# Mutating a minibinder against a DUF447 protein

The binder covers a polar, largely basic patch of loops and adjoining helices on a DUF447 domain-containing protein from candidate division MSBL1. It is a 94-residue minibinder that meets this surface with two helices and a loop.

Target sequence: MTILQKIGLDSKSPAETILTTYNQNETPHMSAIGIQTVNEDKIKMKLYTGTKTLQNIQNKKAATINIVNNAVFLSKQGLPEIFSRKIKSSDFAKAKNVNSPYLKQADAIIEFKVEKTIEKTVSDRIGKSNITEVIGSVKNMEVKNSYPHPFKRAEFYLIESAILATKAIESKKRQKEKLAHEYVEKIEIFKNKCEKIAPESRELKTISEILDYFE

Starting binder: GRGGKGPINRYEKYDQIEEFQELSDEIEDELEELLEKDPEKKKDIEKIKEAISEFKDVFYKDPDISVDDFREELLKKAEDVDDEIRDIINKVLN

This is the structural model for those sequences.
């Protein structure tokens, strides 16, 4: 079993992580990203054209993948249009083996060096999008917290709500208001489900904040 | 501190992290404003910012370290800095 498989990464389904990179001016940048393994020591991810993350990847050829067992933090980083906490350099440290920052709060970090990029066009209900598939090699991995993290359904409802919110935002940008409304209605379903099982949770509060953005 | 309580669980830690970031963000933001106003206070401002950064090195990964530990440590560091910096720290932490 490879080191990537030991922490639950595989090629069959993406894992939700935080990717950290250096901007050109050496300040840290972070974004939520889904990753999959390609083989024992290689990882792939898909980045939209025109993002700061892709620019940093192309410039620095390095990144750190941060596994963070905190759905609220992860979801907020995936929704910068809604949640805009200012980046604090003191939350980051420099990775040892690649030119990239890592999050001090990460439960594990994977130091990653870019090997190749492949440009693609994808289509879905919202429309066509240009993406770049980034493939690279693992240069180091460090586990910082190995305590078990049991499945919590509230976290899943929040993660799904955040994904739907990204689709609703993109739909609104393309002036597809009916489609955006469909995505928001699905978020409302997840809010109701979360409220039944975890009415005082941080996850429920976060889903509610997401919905408030669309009002 | 939390006095006499056992280690916090992982989910209580997430609440601690959120509270900690609200406090530390406020302090850092006010210190950055002060630095623009009074650049000669840079040495003391950087001392506090470094203390916050060093606390983050241990706080995020240790479930037994609390926001109260941060308050105690930073208030102690504030005893040796410029009065205006100490006032900012006291205002935010107390």
């Amino acid at each position: 079993m490879t080191i990537l498989q030991k922490i639950g990464l595989d090629s069959k389904s993406p894992a939700e992580t935080i990717l950290t990179t250096y901007n050109q001016n050496e300040t840290p940048h972070m974004s939520a990203i889904g990753i999959q393994t390609v083989n024992e020591d290689k990882i792939k991810m898909k980045l939209y054209t025109g993002t700061k993350t892709l620019q940093n990847i192309q410039n620095k050829k390095a990144a750190t993948i941060n596994i963070v067992n905190n759905a609220v933090f992860l979801s907020k980083q995936g929704l910068p249009e809604i949640f805009s906490r200012k980046i604090k350099s003191s939350d980051f440290a420099k990775a040892k083996n690649v030119n990239s920052p890592y999050l001090k709060q990460a439960d594990a970090i994977i130091e990653f060096k870019v090997e190749k990029t492949i440009e693609k066009t994808v289509s879905d209900r919202i429309g066509k999008s240009n993406i770049t598939e980034v493939i690279g090699s693992v240069k180091n991995m460090e586990v910082k917290n190995s305590y078990p993290h049991p499945f919590k359904r509230a976290e899943f409802y929040l993660i799904e709500s955040a994904i739907l919110a990204t689709k609703a935002i993109e739909s609104k940008k393309r002036q597809k208001e009916k489609l955006a409304h469909e995505y928001v209605e699905k978020i409302e379903i997840f809010k109701n489900k979360c409220e039944k099982i975890a009415p005082e949770s941080r996850e429920l509060k976060t889903i509610s904040e997401i919905l408030d953005y669309f009002e | 501190g939390r006095g006499g309580k056992g280690p916090i669980n992982r989910y209580e830690k997430y609440d601690q992290i959120e509270e900690f970031q609200e406090l530390s963000d406020e302090i850092e933001d006010e210190l950055e404003e002060l630095l623009e106003k009074d650049p000669e206070k840079k040495k003391d401002i950087e001392k506090i910012k470094e203390a916050i950064s060093e606390f983050k090195d241990v706080f995020y990964k240790d479930p037994d370290i609390s926001v109260d530990d941060f308050r105690e440590e930073l208030l102690k560091k504030a005893e040796d800095v410029d009065d205006e910096i100490r006032d900012i720290i006291n205002k935010v932490l107390n």

All structures and binding effects here are computed, and only experiments could confirm them. Each variant is built on the current lead, initially the starting binder, and compared with it.

## K56M, D57Y and Y60F

Here K56M, D57Y and Y60F sharply lower predicted binding. Binder K56 and D57 originally form salt bridges with target D91 and K104, respectively, and binder Y60 hydrogen-bonds to target D91. Removing these polar groups probably hurts, although the variant cannot be placed reliably on the target.

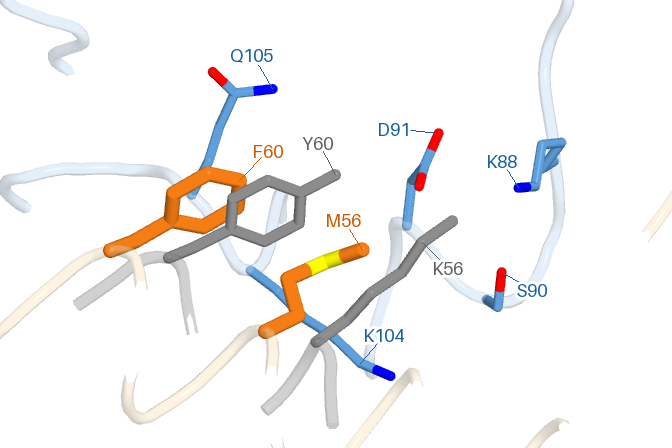
K56M and Y60F near target S90, D91, K104 and Q105, with old side chains gray, new ones orange and target residues blue. Dashes in these pictures mark polar contacts in a single prediction; the description keeps to bonds found in a majority of the models.

## Y14L and K61H

The modelled interaction of the Y14L, K61H variant gains strength over the current lead. Leucine keeps tyrosine's packing against target N70 but gives up N69 and R202. Where lysine had no stable contact, histidine hydrogen-bonds to the backbone of target Q105 and A106 and rests against K144 and N145, a plausible source of the gain. Both mutations carry forward.

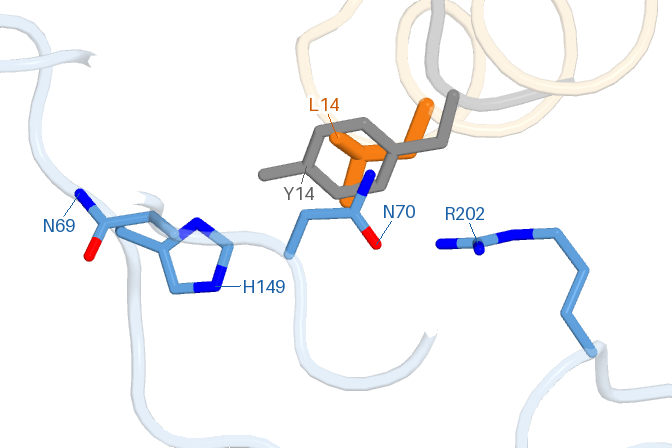
Y14L beside target N69, N70 and R202.

## R10K, Y11D and F20L

With R10K, Y11D and F20L, binding is expected to increase. Binder position 10 loses its salt bridge to target D107, and position 11 trades contacts with target H149, P150 and K152 for a glancing approach to K152. Position 20 stays off the interface. Aspartate may suit the basic surroundings, but these contacts do not readily explain the gain. All three mutations are kept.

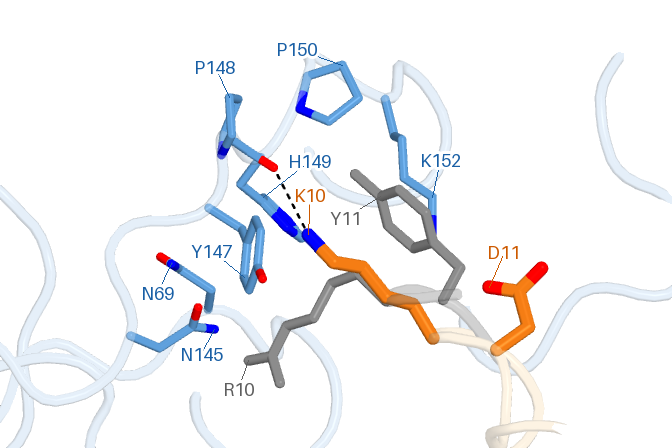
Y11D and R10K near target H149, P150 and K152.

## E18Q and Q21R

E18Q with Q21R weakens predicted binding. Glutamine gives up a salt bridge to target R202, while position 21 shifts from target R85 to F73. Binder D25 also loses its bridge to target R85. Making this stretch more positive may suit its basic neighbours poorly.

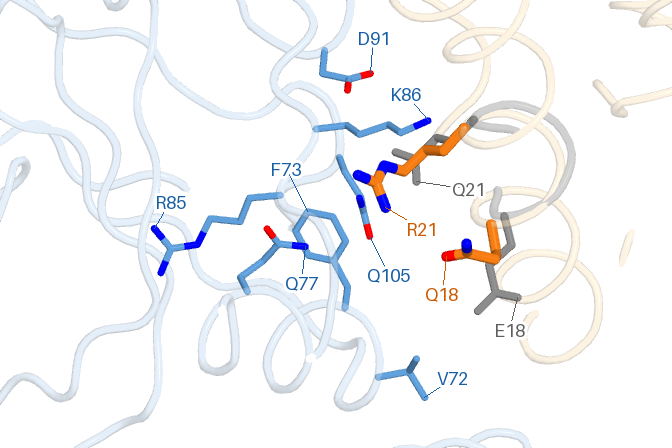
Q21R and E18Q near target F73 and R85.

## L14W, Q21E and Y60L

Note on L14W, Q21E and Y60L: computed binding goes down steeply. The original side chains lie against target N70 and R202, R85, and K104 and Q105, respectively. No dependable complex emerges, so the cause remains unclear.

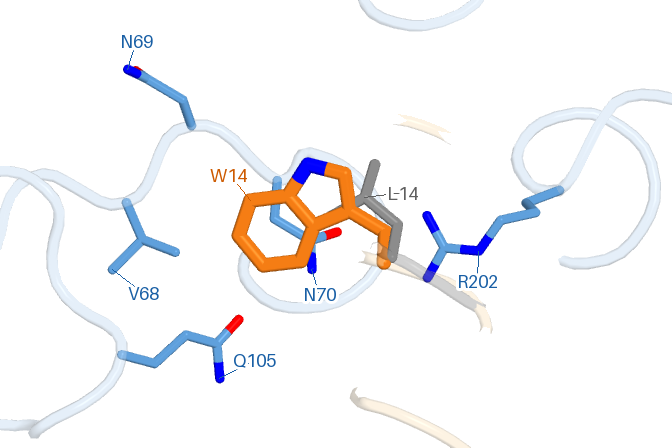
L14W, laid onto the earlier design's pose, near target N69, N70 and R202.

## I52T and D57K

Model output for I52T and D57K: greatly impaired binding. Either residue at binder position 52 only grazes target S90. Position 57 still lies against target K104, but its salt bridge gives way to a pairing of positive charges, the likelier cause.

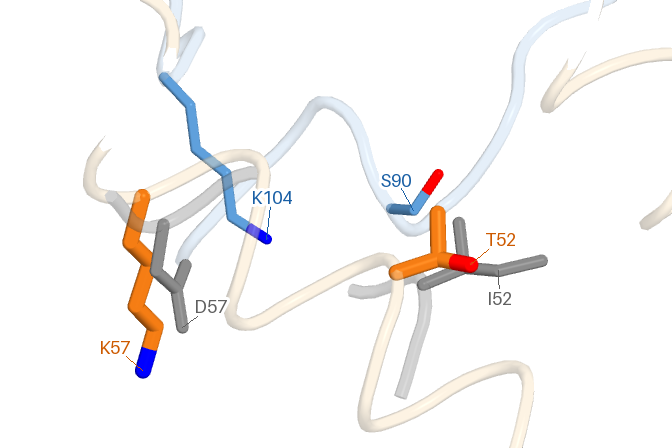
D57K and I52T with target K104 and S90.

## D25Y and Y60L

Here D25Y and Y60L lower predicted binding substantially. Tyrosine contacts target K86, K88 and D91 but sacrifices aspartate's salt bridge to R85. Leucine preserves packing against target K104 and Q105. The added contacts apparently cannot offset the loss of the charge, the ring at position 60, or both.

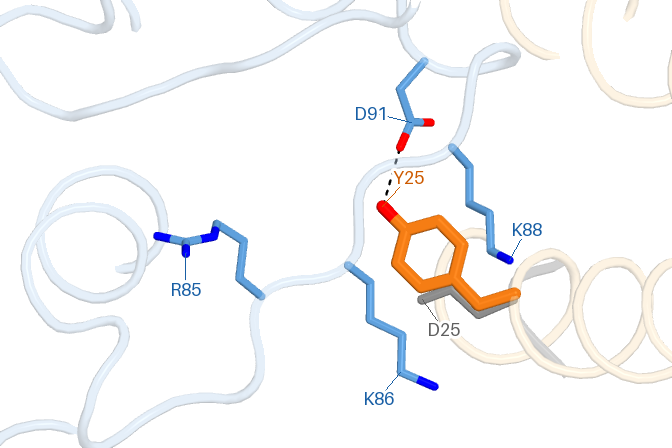
D25Y among target R85, K86, K88 and D91.

## E28L and I52E

The modelled interaction of the E28L, I52E variant roughly keeps the strength of the current lead. Position 28 exchanges its hydrogen bond to target S90 for packing against K88. Position 52, previously just brushing that serine, now hydrogen-bonds to it, perhaps compensating. Neither mutation is kept.

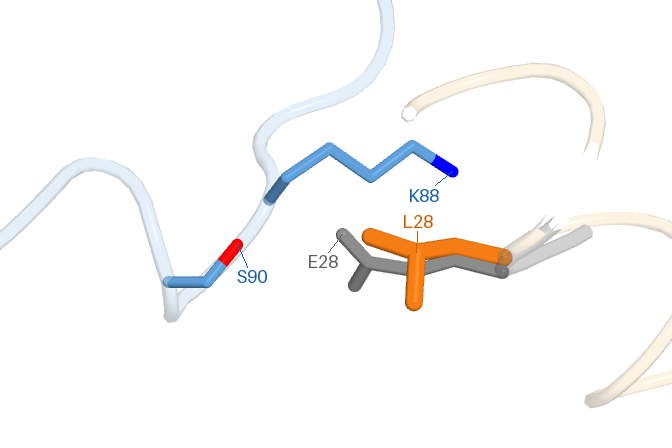
E28L beside target K88 and S90.

## D15R and D64Y

Once D15R and D64Y are introduced, binding is expected to increase. Arginine packs against target R202 where aspartate formed a salt bridge, and binder loop position 64 makes no lasting contact either way. The contacts do not explain this gain. The variant becomes the current lead.

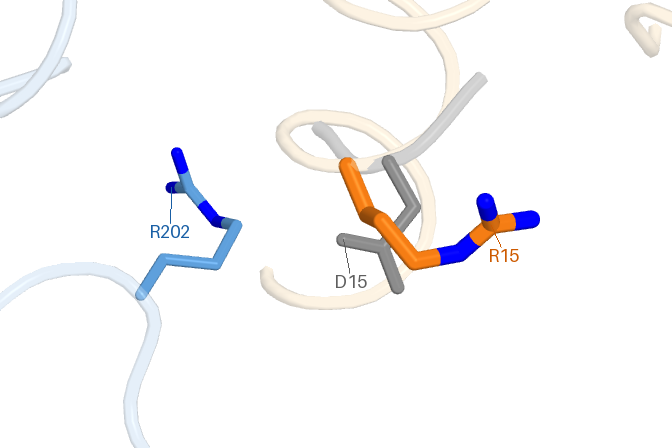
D15R beside target R202.

## K10G and I17Q

K10G with I17Q has essentially no effect on predicted binding. Glycine drops the current lead's hydrogen bond to target H149, while position 17 stays at the fringe near target Q105. That bond seems dispensable, and the lead is unchanged.

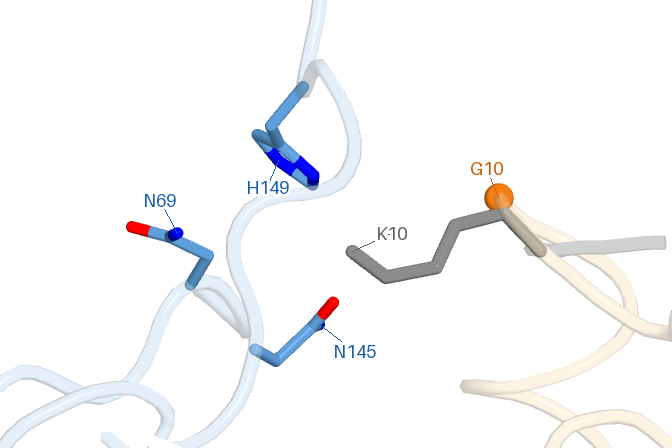
K10G near target N69, N145 and H149.

## Q21P and H61K

Note on Q21P and H61K: predicted binding goes far down. Proline loses most of glutamine's contact with target R85 and may distort the binder's first helix. Lysine reaches target Q105, D107 and N145, but forfeits histidine's hydrogen bonds, which in the current lead go to the backbone of target K104 and A106.

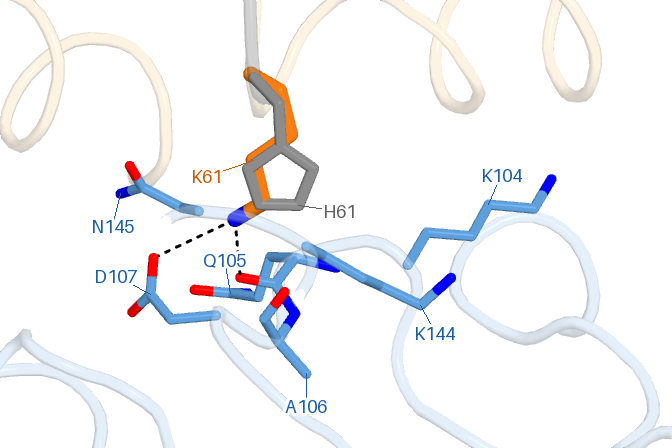
H61K near target K104, Q105, A106 and D107.

## L14Y, S53N and H61K

Model output for L14Y, S53N and H61K: impaired binding. Tyrosine adds packing against target N69 and R202. Asparagine retains serine's hydrogen bonds to target K104 but leaves S90. Lysine again bridges to target D107 while losing histidine's backbone bonds, possibly a poor trade.

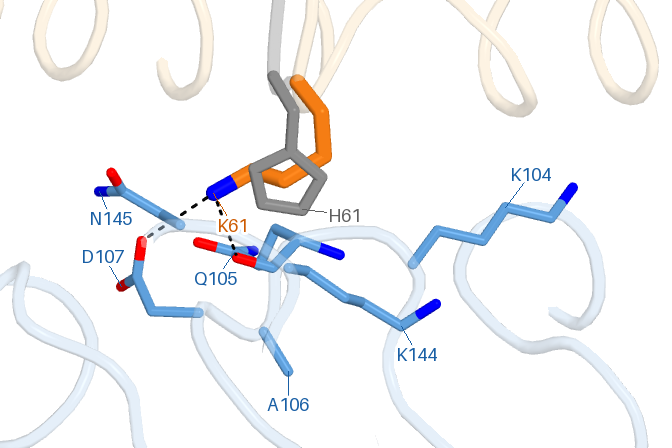
H61K with target K104, A106, D107 and K144.

## L14Q and D29W

Here L14Q and D29W lower computed binding. Glutamine stays against target N70 and adds hydrogen bonds to N69 and R202. Tryptophan leans on target K86 but cannot replace aspartate's salt bridges to K86 and K88, which may matter more.

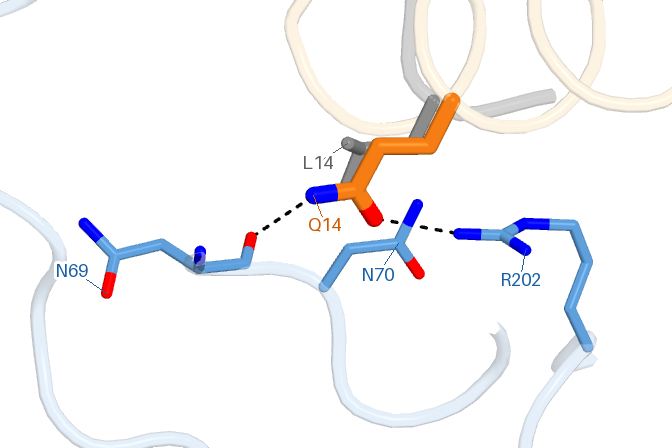
L14Q beside target N69, N70 and R202.

## L14I and R15E

The predicted interaction of the L14I, R15E variant loses strength against the current lead. Leucine's packing against target N70 and arginine's against target R202 both dwindle to marginal contact. A looser fit may be responsible, and glutamate forms no salt bridge despite its complementary charge.

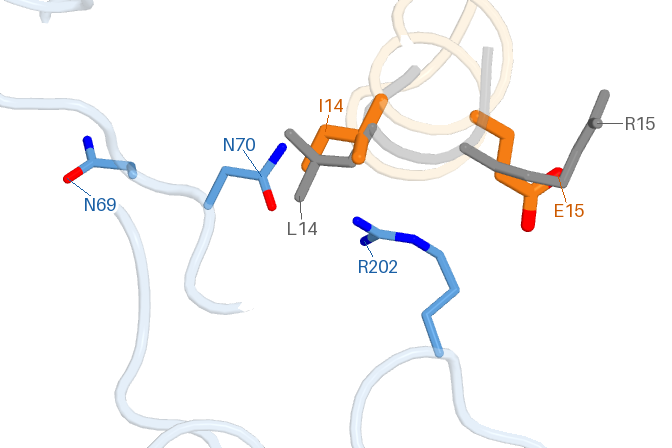
L14I and R15E near target N69, N70 and R202.

## I8L, D11Y and H61K

With I8L, D11Y and H61K, binding is expected to decrease. Binder position 8 gains a backbone hydrogen bond to target Y147, and tyrosine spreads across target H149, P150, K152 and E155. However, aspartate's salt bridge to target K152 disappears, as do histidine's backbone bonds. These losses may outweigh the broader contact.

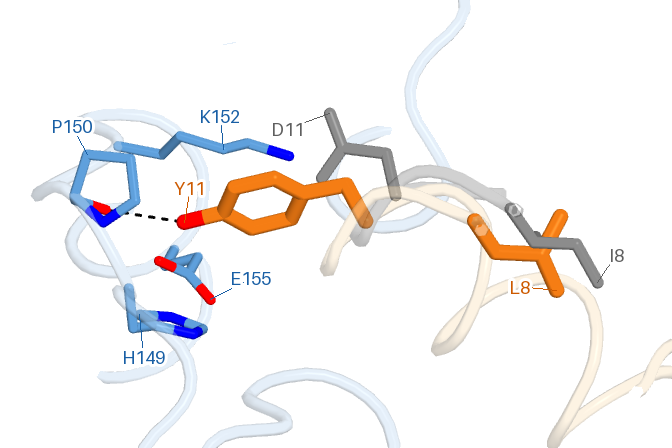
D11Y and I8L with target H149, P150, K152 and E155.

## D11N and E28A

D11N with E28A greatly weakens predicted binding. Asparagine reduces the salt bridge with target K152 to a hydrogen bond, and alanine loses glutamate's bond to target S90. Either lost carboxylate could be responsible.

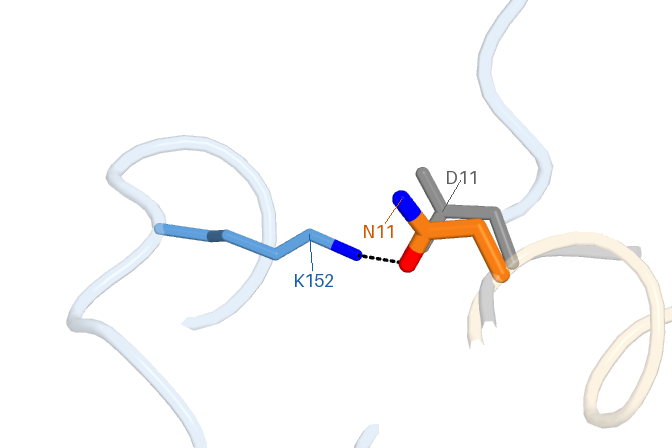
D11N beside target K152.

## The resulting design and what the target favors

The best design carries R10K, Y11D, Y14L, D15R, F20L, K61H and D64Y. It is predicted to bind far better than the starting binder, with a confidently modelled interface.

Final binder: GRGGKGPINKDEKLRQIEELQELSDEIEDELEELLEKDPEKKKDIEKIKEAISEFKDVFYHDPYISVDDFREELLKKAEDVDDEIRDIINKVLN

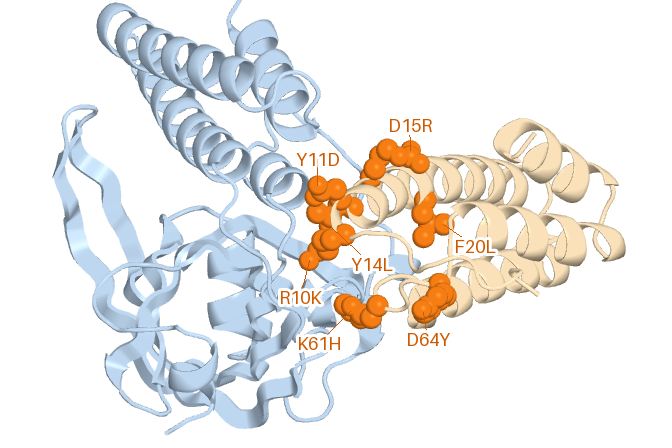
The final complex, with the target pale blue, the binder pale orange and side chains that differ from the start as orange spheres.

Because mutations come in groups, individual preferences are inferences. The predictions favor carboxylates facing the target's basic loops: binder D11 at target K152, binder D25 at target R85, binder D29 at target K86 and K88, and binder D57 at target K104. Binder E18 also pairs with target K76 in the final model. Binder E28, S53 and K56 engage target S90, with the lysine also bridging to target D91.

Elsewhere on the binder, the predictions favor histidine at 61 for bonding to the target backbone, leucine at 14 against target N70, glutamine at 21 against target R85, and tyrosine at 60 against target K104 and Q105. Arginine at 15 beside target R202 cautions against relying on charge matching alone. The predictions disfavor reversing the charge at 57, placing proline at 21, and exchanging salt-bridging aspartates for large aromatics, even when those touch more of the target.